# Designing an antibody against a MerR family regulator

The target is a MerR family DNA-binding transcriptional regulator from Succinivibrionaceae, possibly just one domain of it: MNKIISIGQAAKLLGVHVQTIRNWEKSGKLKPDSISPGGTRRYNLEHILQLSGKEIPVQSDNRYTVA

The starting antibody Fv, numbered sequentially along each chain, is: VH: QVQLQESGPGLVKPSETLSLTCTVSGGSVDSGGSNWGWIRQPPGKGLEWIGSIILFEFTFYNPSLKSRVTISVDTSKNQFSLKMNSMTAADTAVYYCARIGPKRIPETGRIVHNLFDYWGQGTLVTVSS VL: QSALTQPPSVSGAPGQRVAISCTGSSANIGAGYNVHWYQQLPRTAPKLLIYGNKYRPSGVPDRFSGSQSGTSASLVITGLQPEDEADYFCQSVGRSPFLLVFGTGTKVTVL

Folding the sequences together gives this model.
Amino acid sequence: MNKIISIGQAAKLLGVHVQTIRNWEKSGKLKPDSISPGGTRRYNLEHILQLSGKEIPVQSDNRYTVA
Amino acid sequence: QVQLQESGPGLVKPSETLSLTCTVSGGSVDSGGSNWGWIRQPPGKGLEWIGSIILFEFTFYNPSLKSRVTISVDTSKNQFSLKMNSMTAADTAVYYCARIGPKRIPETGRIVHNLFDYWGQGTLVTVSS
Amino acid sequence: QSALTQPPSVSGAPGQRVAISCTGSSANIGAGYNVHWYQQLPRTAPKLLIYGNKYRPSGVPDRFSGSQSGTSASLVITGLQPEDEADYFCQSVGRSPFLLVFGTGTKVTVL
Repeated sequence: MNKIISIGQAAKLLGVHVQTIRNWEKSGKLKPDSISPGGTRRYNLEHILQLSGKEIPVQSDNRYTVA
Repeated sequence: QVQLQESGPGLVKPSETLSLTCTVSGGSVDSGGSNWGWIRQPPGKGLEWIGSIILFEFTFYNPSLKSRVTISVDTSKNQFSLKMNSMTAADTAVYYCARIGPKRIPETGRIVHNLFDYWGQGTLVTVSS
Repeated sequence: QSALTQPPSVSGAPGQRVAISCTGSSANIGAGYNVHWYQQLPRTAPKLLIYGNKYRPSGVPDRFSGSQSGTSASLVITGLQPEDEADYFCQSVGRSPFLLVFGTGTKVTVL
């Protein structure tokens, strides 16, 4: 499976706010699979589903988690 | 909370197409954090995953069924649907719709996915000549 | 996709302990993918019982517990009650995270 999704789609699938994914990138916990020349983050759907099948790292502030 | 209800015919003739609809209430079918699935259970037997729709557009199907199955979403009616072609007696089962995670673990704050946290009550589909 | 293997049945008297195994492979449970458990009371839909290997949803009694080790998972019921008589299914992923797989199911009988 080689479907590509946006940071917004990845955030929805992982149940976190987009800023949480950006923070994970800065800390090295999750990196986009590619970045376009314009800076758009791209994620492989399979990679995100692999992460979602195991425990997902979440920052200590749980206000951004899905109910 | 989220509630799911299957609807469709209870009797299907061999070789015909099954068409089932799941109506979602207490939530939105196009919620970005929720994914939707279909599961079936032949009488007296176990559960079989049929397929899922992820982010309301990406579909994945059980390889043993994939050539016969289509799952789709109708956001205007807050529904998702199952079509299964070429029905045979072996397809007689109770058919369930369900919501697929995410789910937050209160104890750790972490997210778990790929689980069925809400189920419809099921609808029996009999394939008989 | 191969099913996760469970014993067909287990039984115990009220108050006793029963355990249900769920055997997978290095590609799913052995790769660290979560195992979830469902209880199906007679003539009802399945209900989430344990998720993320060991966590209970609100309303599930603490006599139900789950664990995972190696390529297998286990559901344990202590203090067995008559109302625990049901079918129990484990669930995880198959060879890939897109493909969801149920266990073969276990009937628990309360003697």

All structures and binding outcomes here are computed predictions, not assay results.

## Heavy F to Y at position 58

In the starting design, our first lead, heavy F58 rests against target K3, I5 and L45. True or false: with Y here, the binder is predicted to bind less well.

False; predicted binding is about the same. Y58 meets the same three residues, suggesting that the ring matters and the hydroxyl adds little.

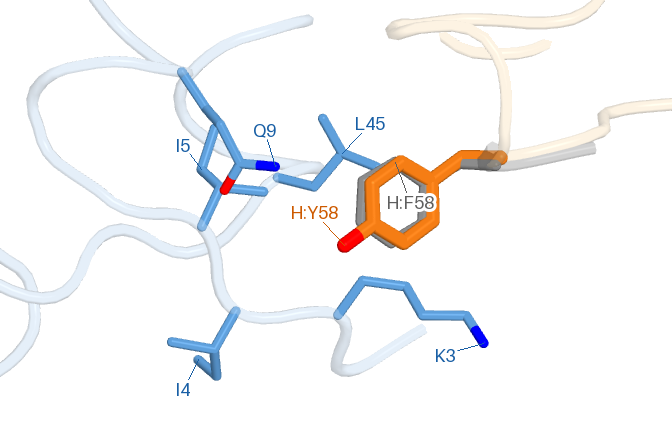
Heavy F to Y at position 58 near target K3, I5 and L45, with the old side chain gray, the new one orange and target residues blue. Each close-up shows one of several predicted models, with close polar atoms joined by dashes; only those that persist from model to model count as bonds in the text.

## Heavy R to Y at position 110, light Y to H at 55, light F to H at 98

Heavy R110 forms a salt bridge with target E55, which light Y55 only grazes. Light F98 contacts target M1, E46 and L49. Would swapping in this triple mutant improve predicted binding?

No, it is a lateral move. Heavy Y110 lies along target E55, I56 and P57, light H55 stays marginal, and light H98 keeps only L49. Gains and losses may cancel.

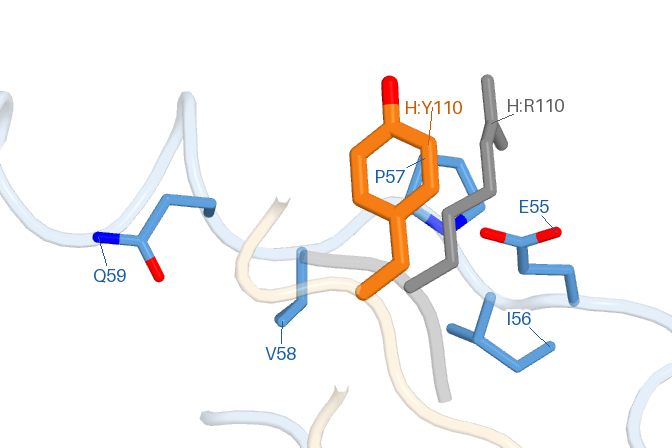
Heavy R to Y at position 110, beside target E55, I56 and P57.

## Heavy F to S at position 58

Heavy F58 covers target K3, I5 and L45. Is serine here bad news for predicted binding?

Yes, it suffers. S58 hardly reaches L45 and loses the other two. A small polar side chain probably leaves this largely nonpolar patch uncovered.

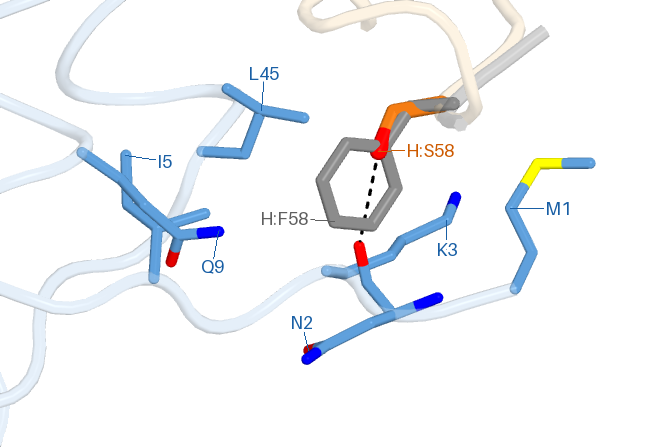
Heavy F to S at position 58, with target K3, I5 and L45.

## Heavy P to Y at position 102

Heavy P102, in CDR-H3, sits against target V66. True or false: the Y mutant is expected to bind less well than the current lead.

False; it is predicted to bind better and becomes the current lead. Y102 settles against target G15, while heavy I54, L55 and I105 pick up target L13, I5 and E55, respectively. Glycine leaves room for a large neighbor, and removing proline may also let the loop adjust.

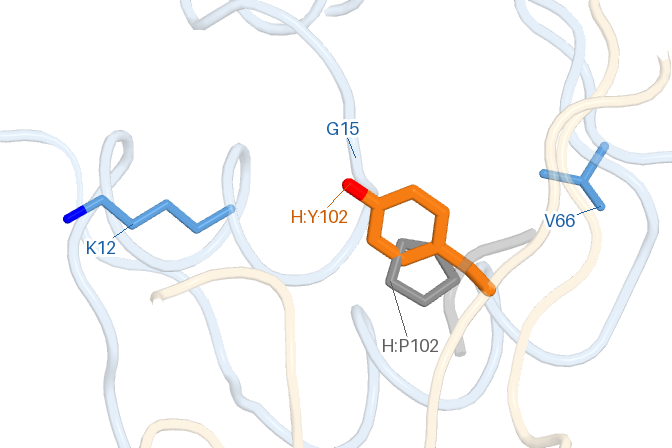
Heavy P to Y at position 102, near target K12, G15 and V66.

## Light F to Y at position 98

Light F98 now touches target E46 and L49. Would the Y mutant improve on the current lead's modelled binding?

No, it is a sideways step, and F stays. Y98 retains only L49, and its hydroxyl finds no steady partner on the target.

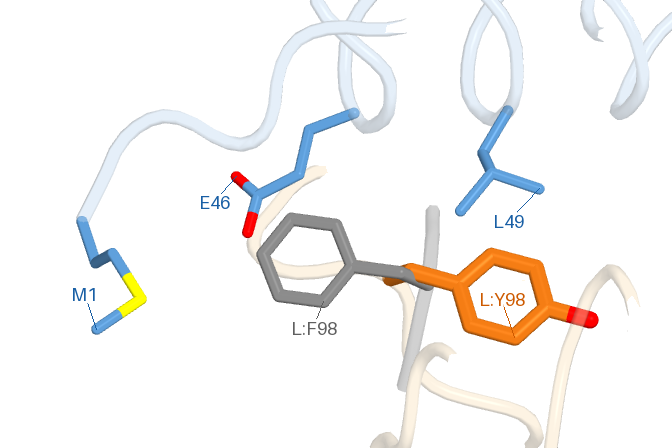
Light F to Y at position 98, by target M1, E46 and L49.

## Heavy Y to R at position 102

Heavy Y102 leans on target G15. Does arginine spell trouble for predicted binding?

No, the news is neutral, and Y stays. R102 keeps the G15 contact and hydrogen-bonds to the target K12 backbone. Reach may matter more here than aromatic character.

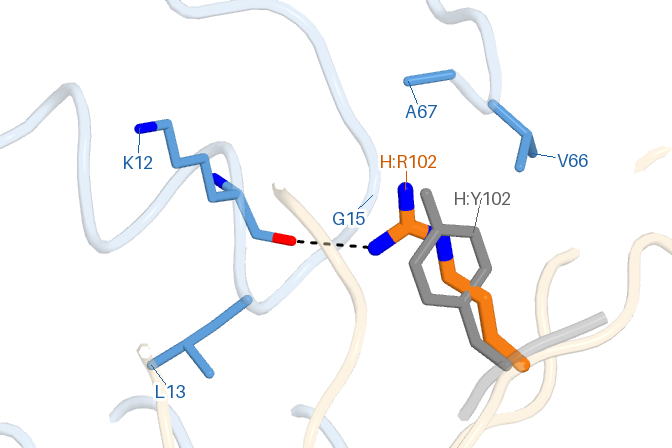
Heavy Y to R at position 102, near target K12 and G15.

## Heavy F to L at position 58

Heavy F58 still spans target K3, I5 and L45. True or false: leucine here weakens predicted binding.

True, and by a wide margin. L58 holds only K3, while heavy L55 loses target I5 and heavy F60 loses target L49. The patch seems to need a broad, flat ring, although the contacts do not explain why the drop is steeper than serine's on the earlier lead.

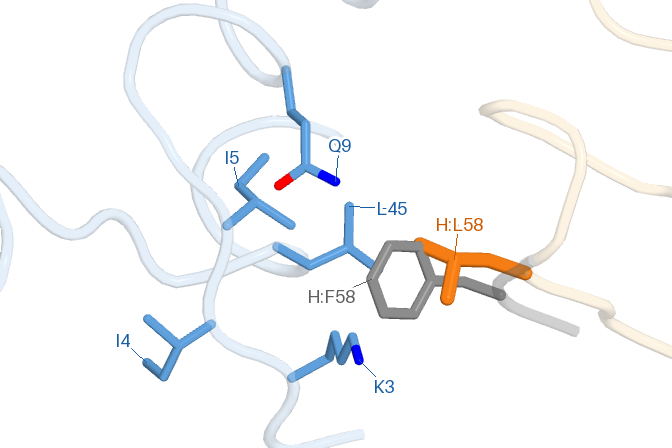
Heavy F to L at position 58, with target K3, I5 and L45.

## Heavy H to W at position 113

Heavy H113 nestles among target L14, S52 and I56, hydrogen-bonding to the backbones of L14 and S52. Would tryptophan improve predicted binding?

No, it is a major setback. W113 touches target L13, L14 and S52 but makes neither hydrogen bond, and heavy I111 loses its backbone pairing with target I56. The site probably suits histidine's compact ring and two nitrogens.

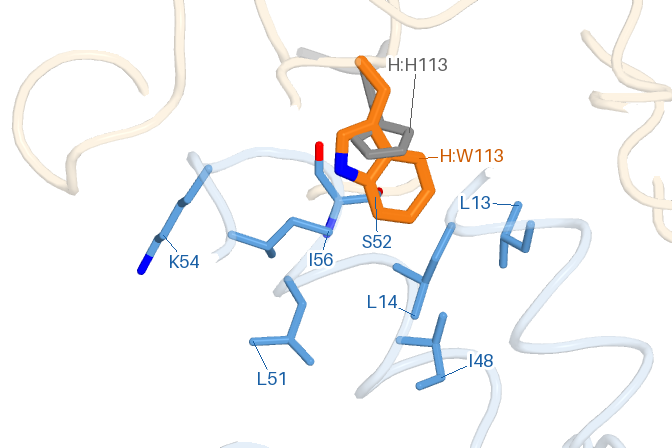
Heavy H to W at position 113, among target L13, L14, S52 and I56.

## Heavy R to K at position 110, heavy V to L at 112, light G to A at 32

Heavy R110 runs along target E55, I56 and P57, heavy V112 contacts E55, and light G32 skims target G53 and K54. Are these mutations bad news for modelled binding?

Yes, it falls, so they are dropped. The binder shifts position: heavy K110 hydrogen-bonds to the backbones of target L51 and K54, heavy L112 merely brushes S52, and light A32 pairs with the E55 backbone. Lost packing on target I5, L13 and L49 may be the cost, but no single mutation can be blamed.

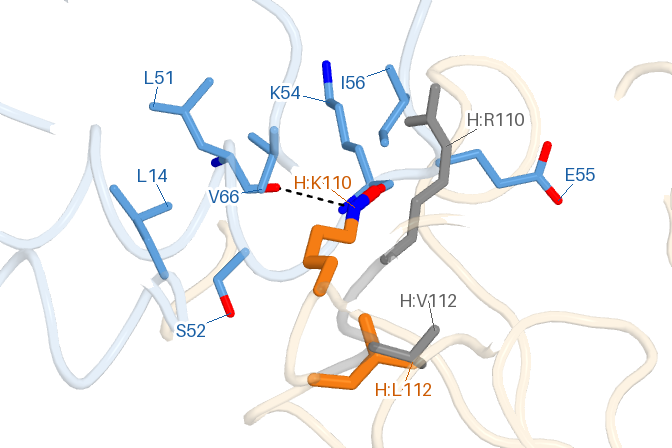
Heavy R to K at position 110 and V to L at 112, near target S52, K54 and E55, with the old binder overlaid on the new pose.

## Heavy Y to D at position 102, heavy G to R at 109, light Y to G at 33

Heavy Y102 contacts target G15, and heavy G109 grazes V58. Light Y33 covers target Q50, G53 and K54, hydrogen-bonding to Q50. True or false: this mutant is predicted to bind less well than the current lead.

True, far less well. Heavy R109 adds hydrogen bonds to target V58 and Q59, but heavy D102 and light G33 scarcely reach the target. Removing both rings is a plausible cause, though the three effects cannot be separated.

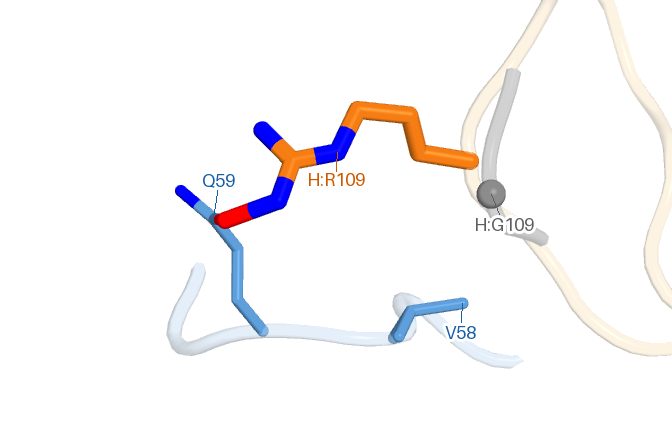
Heavy G to R at position 109, beside target V58 and Q59.

## Heavy L to M at position 55, heavy I to L at 111, light Y to V at 55

Heavy L55 touches target I5. Heavy I111 contacts target V58 and pairs with the I56 backbone, and light Y55 hydrogen-bonds to target E55. Would this mutant raise predicted affinity?

No, it comes out level, and the current lead stands. Heavy M55 moves to target Q9 and L13, heavy L111 adds G15, and light V55 has no steady contact. The heavy-chain swaps preserve nonpolar character and the backbone pairing, which may explain the tolerance.

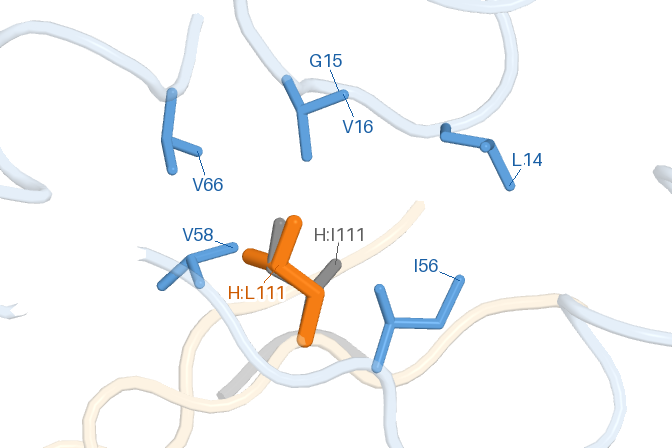
Heavy I to L at position 111, near target G15, I56 and V58.

## Heavy F to Y at position 58, with heavy Y102 present

Heavy F58 lies on target K3, I5 and L45. Does tyrosine hurt predicted binding in this background?

No, it makes little difference, and F stays. The same contacts persist, again suggesting that either ring serves.

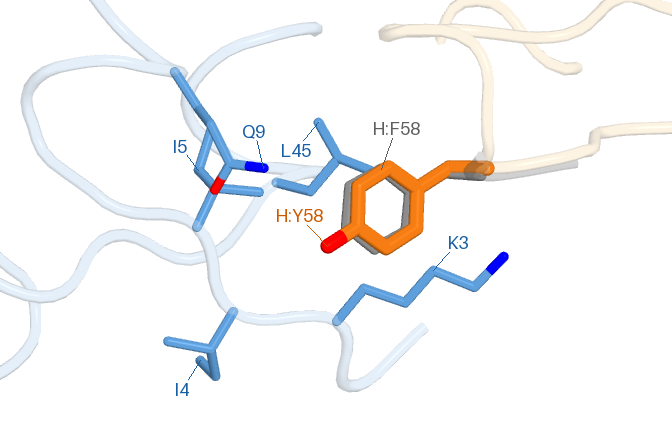
Heavy F to Y at position 58, against target K3, I5 and L45.

## Heavy R to F at position 104, light P to V at 97, light F to Y at 98

Heavy R104 hydrogen-bonds to the target G15 backbone. Light P97 touches target Q50, and light F98 touches E46 and L49. True or false: this mutant is expected to bind less well than the current lead.

False; predicted binding improves, and all three mutations carry forward. Heavy F104 meets target V58, light V97 covers L49 and Q50, and light Y98 adds M1, including a backbone hydrogen bond. Extra nonpolar packing may help. Y98 alone was neutral, so the gain probably involves one or both of its companions.

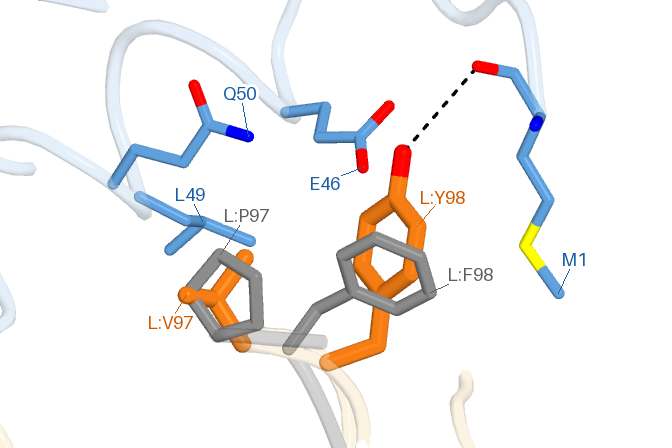
Light F to Y at position 98 and P to V at 97, by target M1, E46, L49 and Q50.

## Heavy G to W at position 32

Heavy G32, in CDR-H1, makes only glancing contact with target K12. Would tryptophan improve modelled binding?

No, the result is even, and G stays. W32 lies against target A11 and K12, but heavy H113 loses its S52 hydrogen bond and I56 contact, perhaps offsetting the added surface.

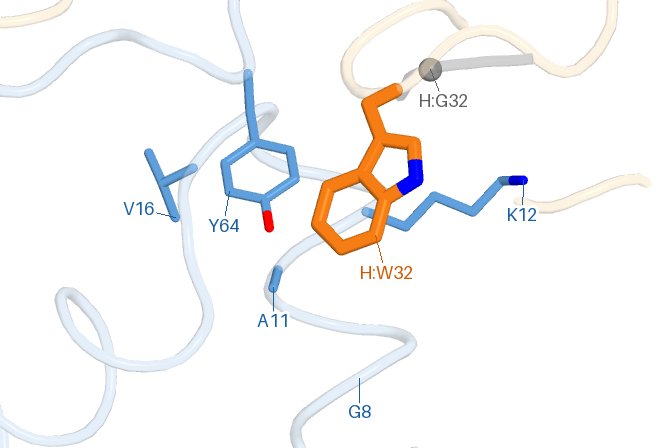
Heavy G to W at position 32, near target A11 and K12.

## Heavy R to S at position 110

Heavy R110 stretches across target E55, I56 and P57 and forms a salt bridge with E55. Is serine bad news for predicted binding?

No, it is good news: this mutant becomes the current lead. S110 hydrogen-bonds to E55, as heavy T108 now does, and heavy I105 packs against it. A small side chain may let the loop close around the glutamate, outweighing the salt bridge.

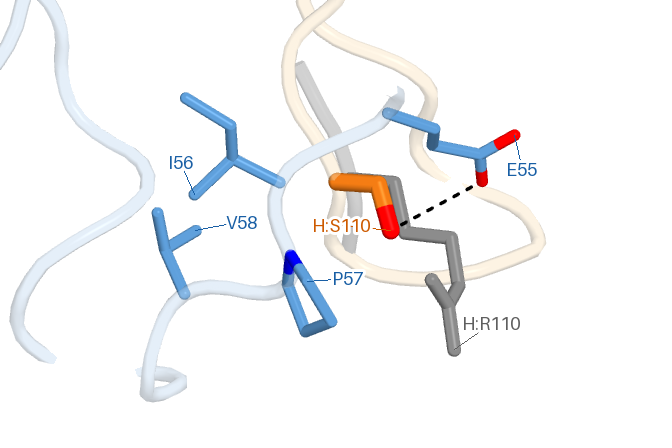
Heavy R to S at position 110, beside target E55, I56 and P57.

## Heavy S to Y at position 110

Heavy S110 touches and hydrogen-bonds to target E55. True or false: tyrosine here lowers predicted binding.

True, so S stays. Y110 spreads over target E55, I56 and P57, much as arginine did, but its hydrogen bond is gone, and heavy I105, T108 and V112 lose their E55 contacts. Bulk probably keeps these neighbors away.

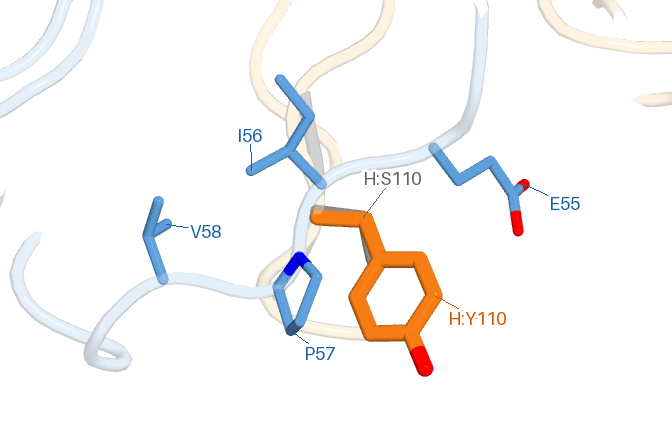
Heavy S to Y at position 110, along target E55, I56 and P57.

## The resulting design

The best design carries heavy Y102, F104 and S110 with light V97 and Y98. It is predicted to bind far better than the start, with a confidently modelled interface: VH: QVQLQESGPGLVKPSETLSLTCTVSGGSVDSGGSNWGWIRQPPGKGLEWIGSIILFEFTFYNPSLKSRVTISVDTSKNQFSLKMNSMTAADTAVYYCARIGYKFIPETGSIVHNLFDYWGQGTLVTVSS VL: QSALTQPPSVSGAPGQRVAISCTGSSANIGAGYNVHWYQQLPRTAPKLLIYGNKYRPSGVPDRFSGSQSGTSASLVITGLQPEDEADYFCQSVGRSVYLLVFGTGTKVTVL

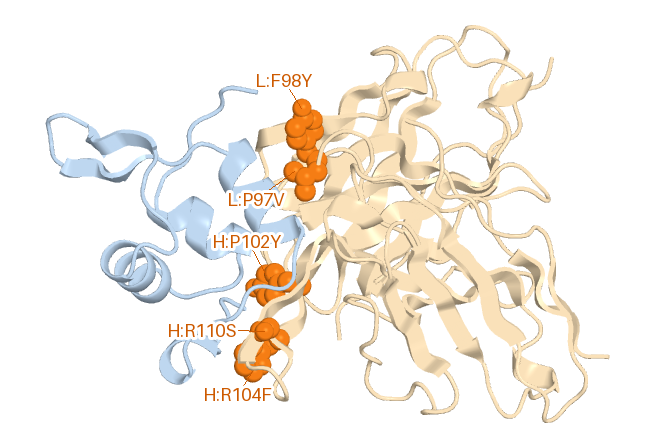
The final complex, with the target pale blue, the binder pale orange and side chains that differ from the start as orange spheres.

## What this target wants from a binder

The predictions favor an aromatic ring, F or Y, at heavy 58 over target K3, I5 and L45, and histidine at heavy 113 against target L14, S52 and I56. They also favor a large side chain, Y or R, at heavy 102 by target G15, and a small hydrogen-bonding serine at heavy 110 by target E55.

Heavy F104 on target V58, with light V97 and Y98 around target L49, is favored as a set. Light Y33 over target G53 and K54 looks worth keeping, though it was never changed alone.

The models argue against S or L at heavy 58, W at heavy 113, bulk at heavy 110, and combinations that remove the rings at both heavy 102 and light 33. Across the interface, they favor side chains that fit while leaving their neighbors' contacts intact.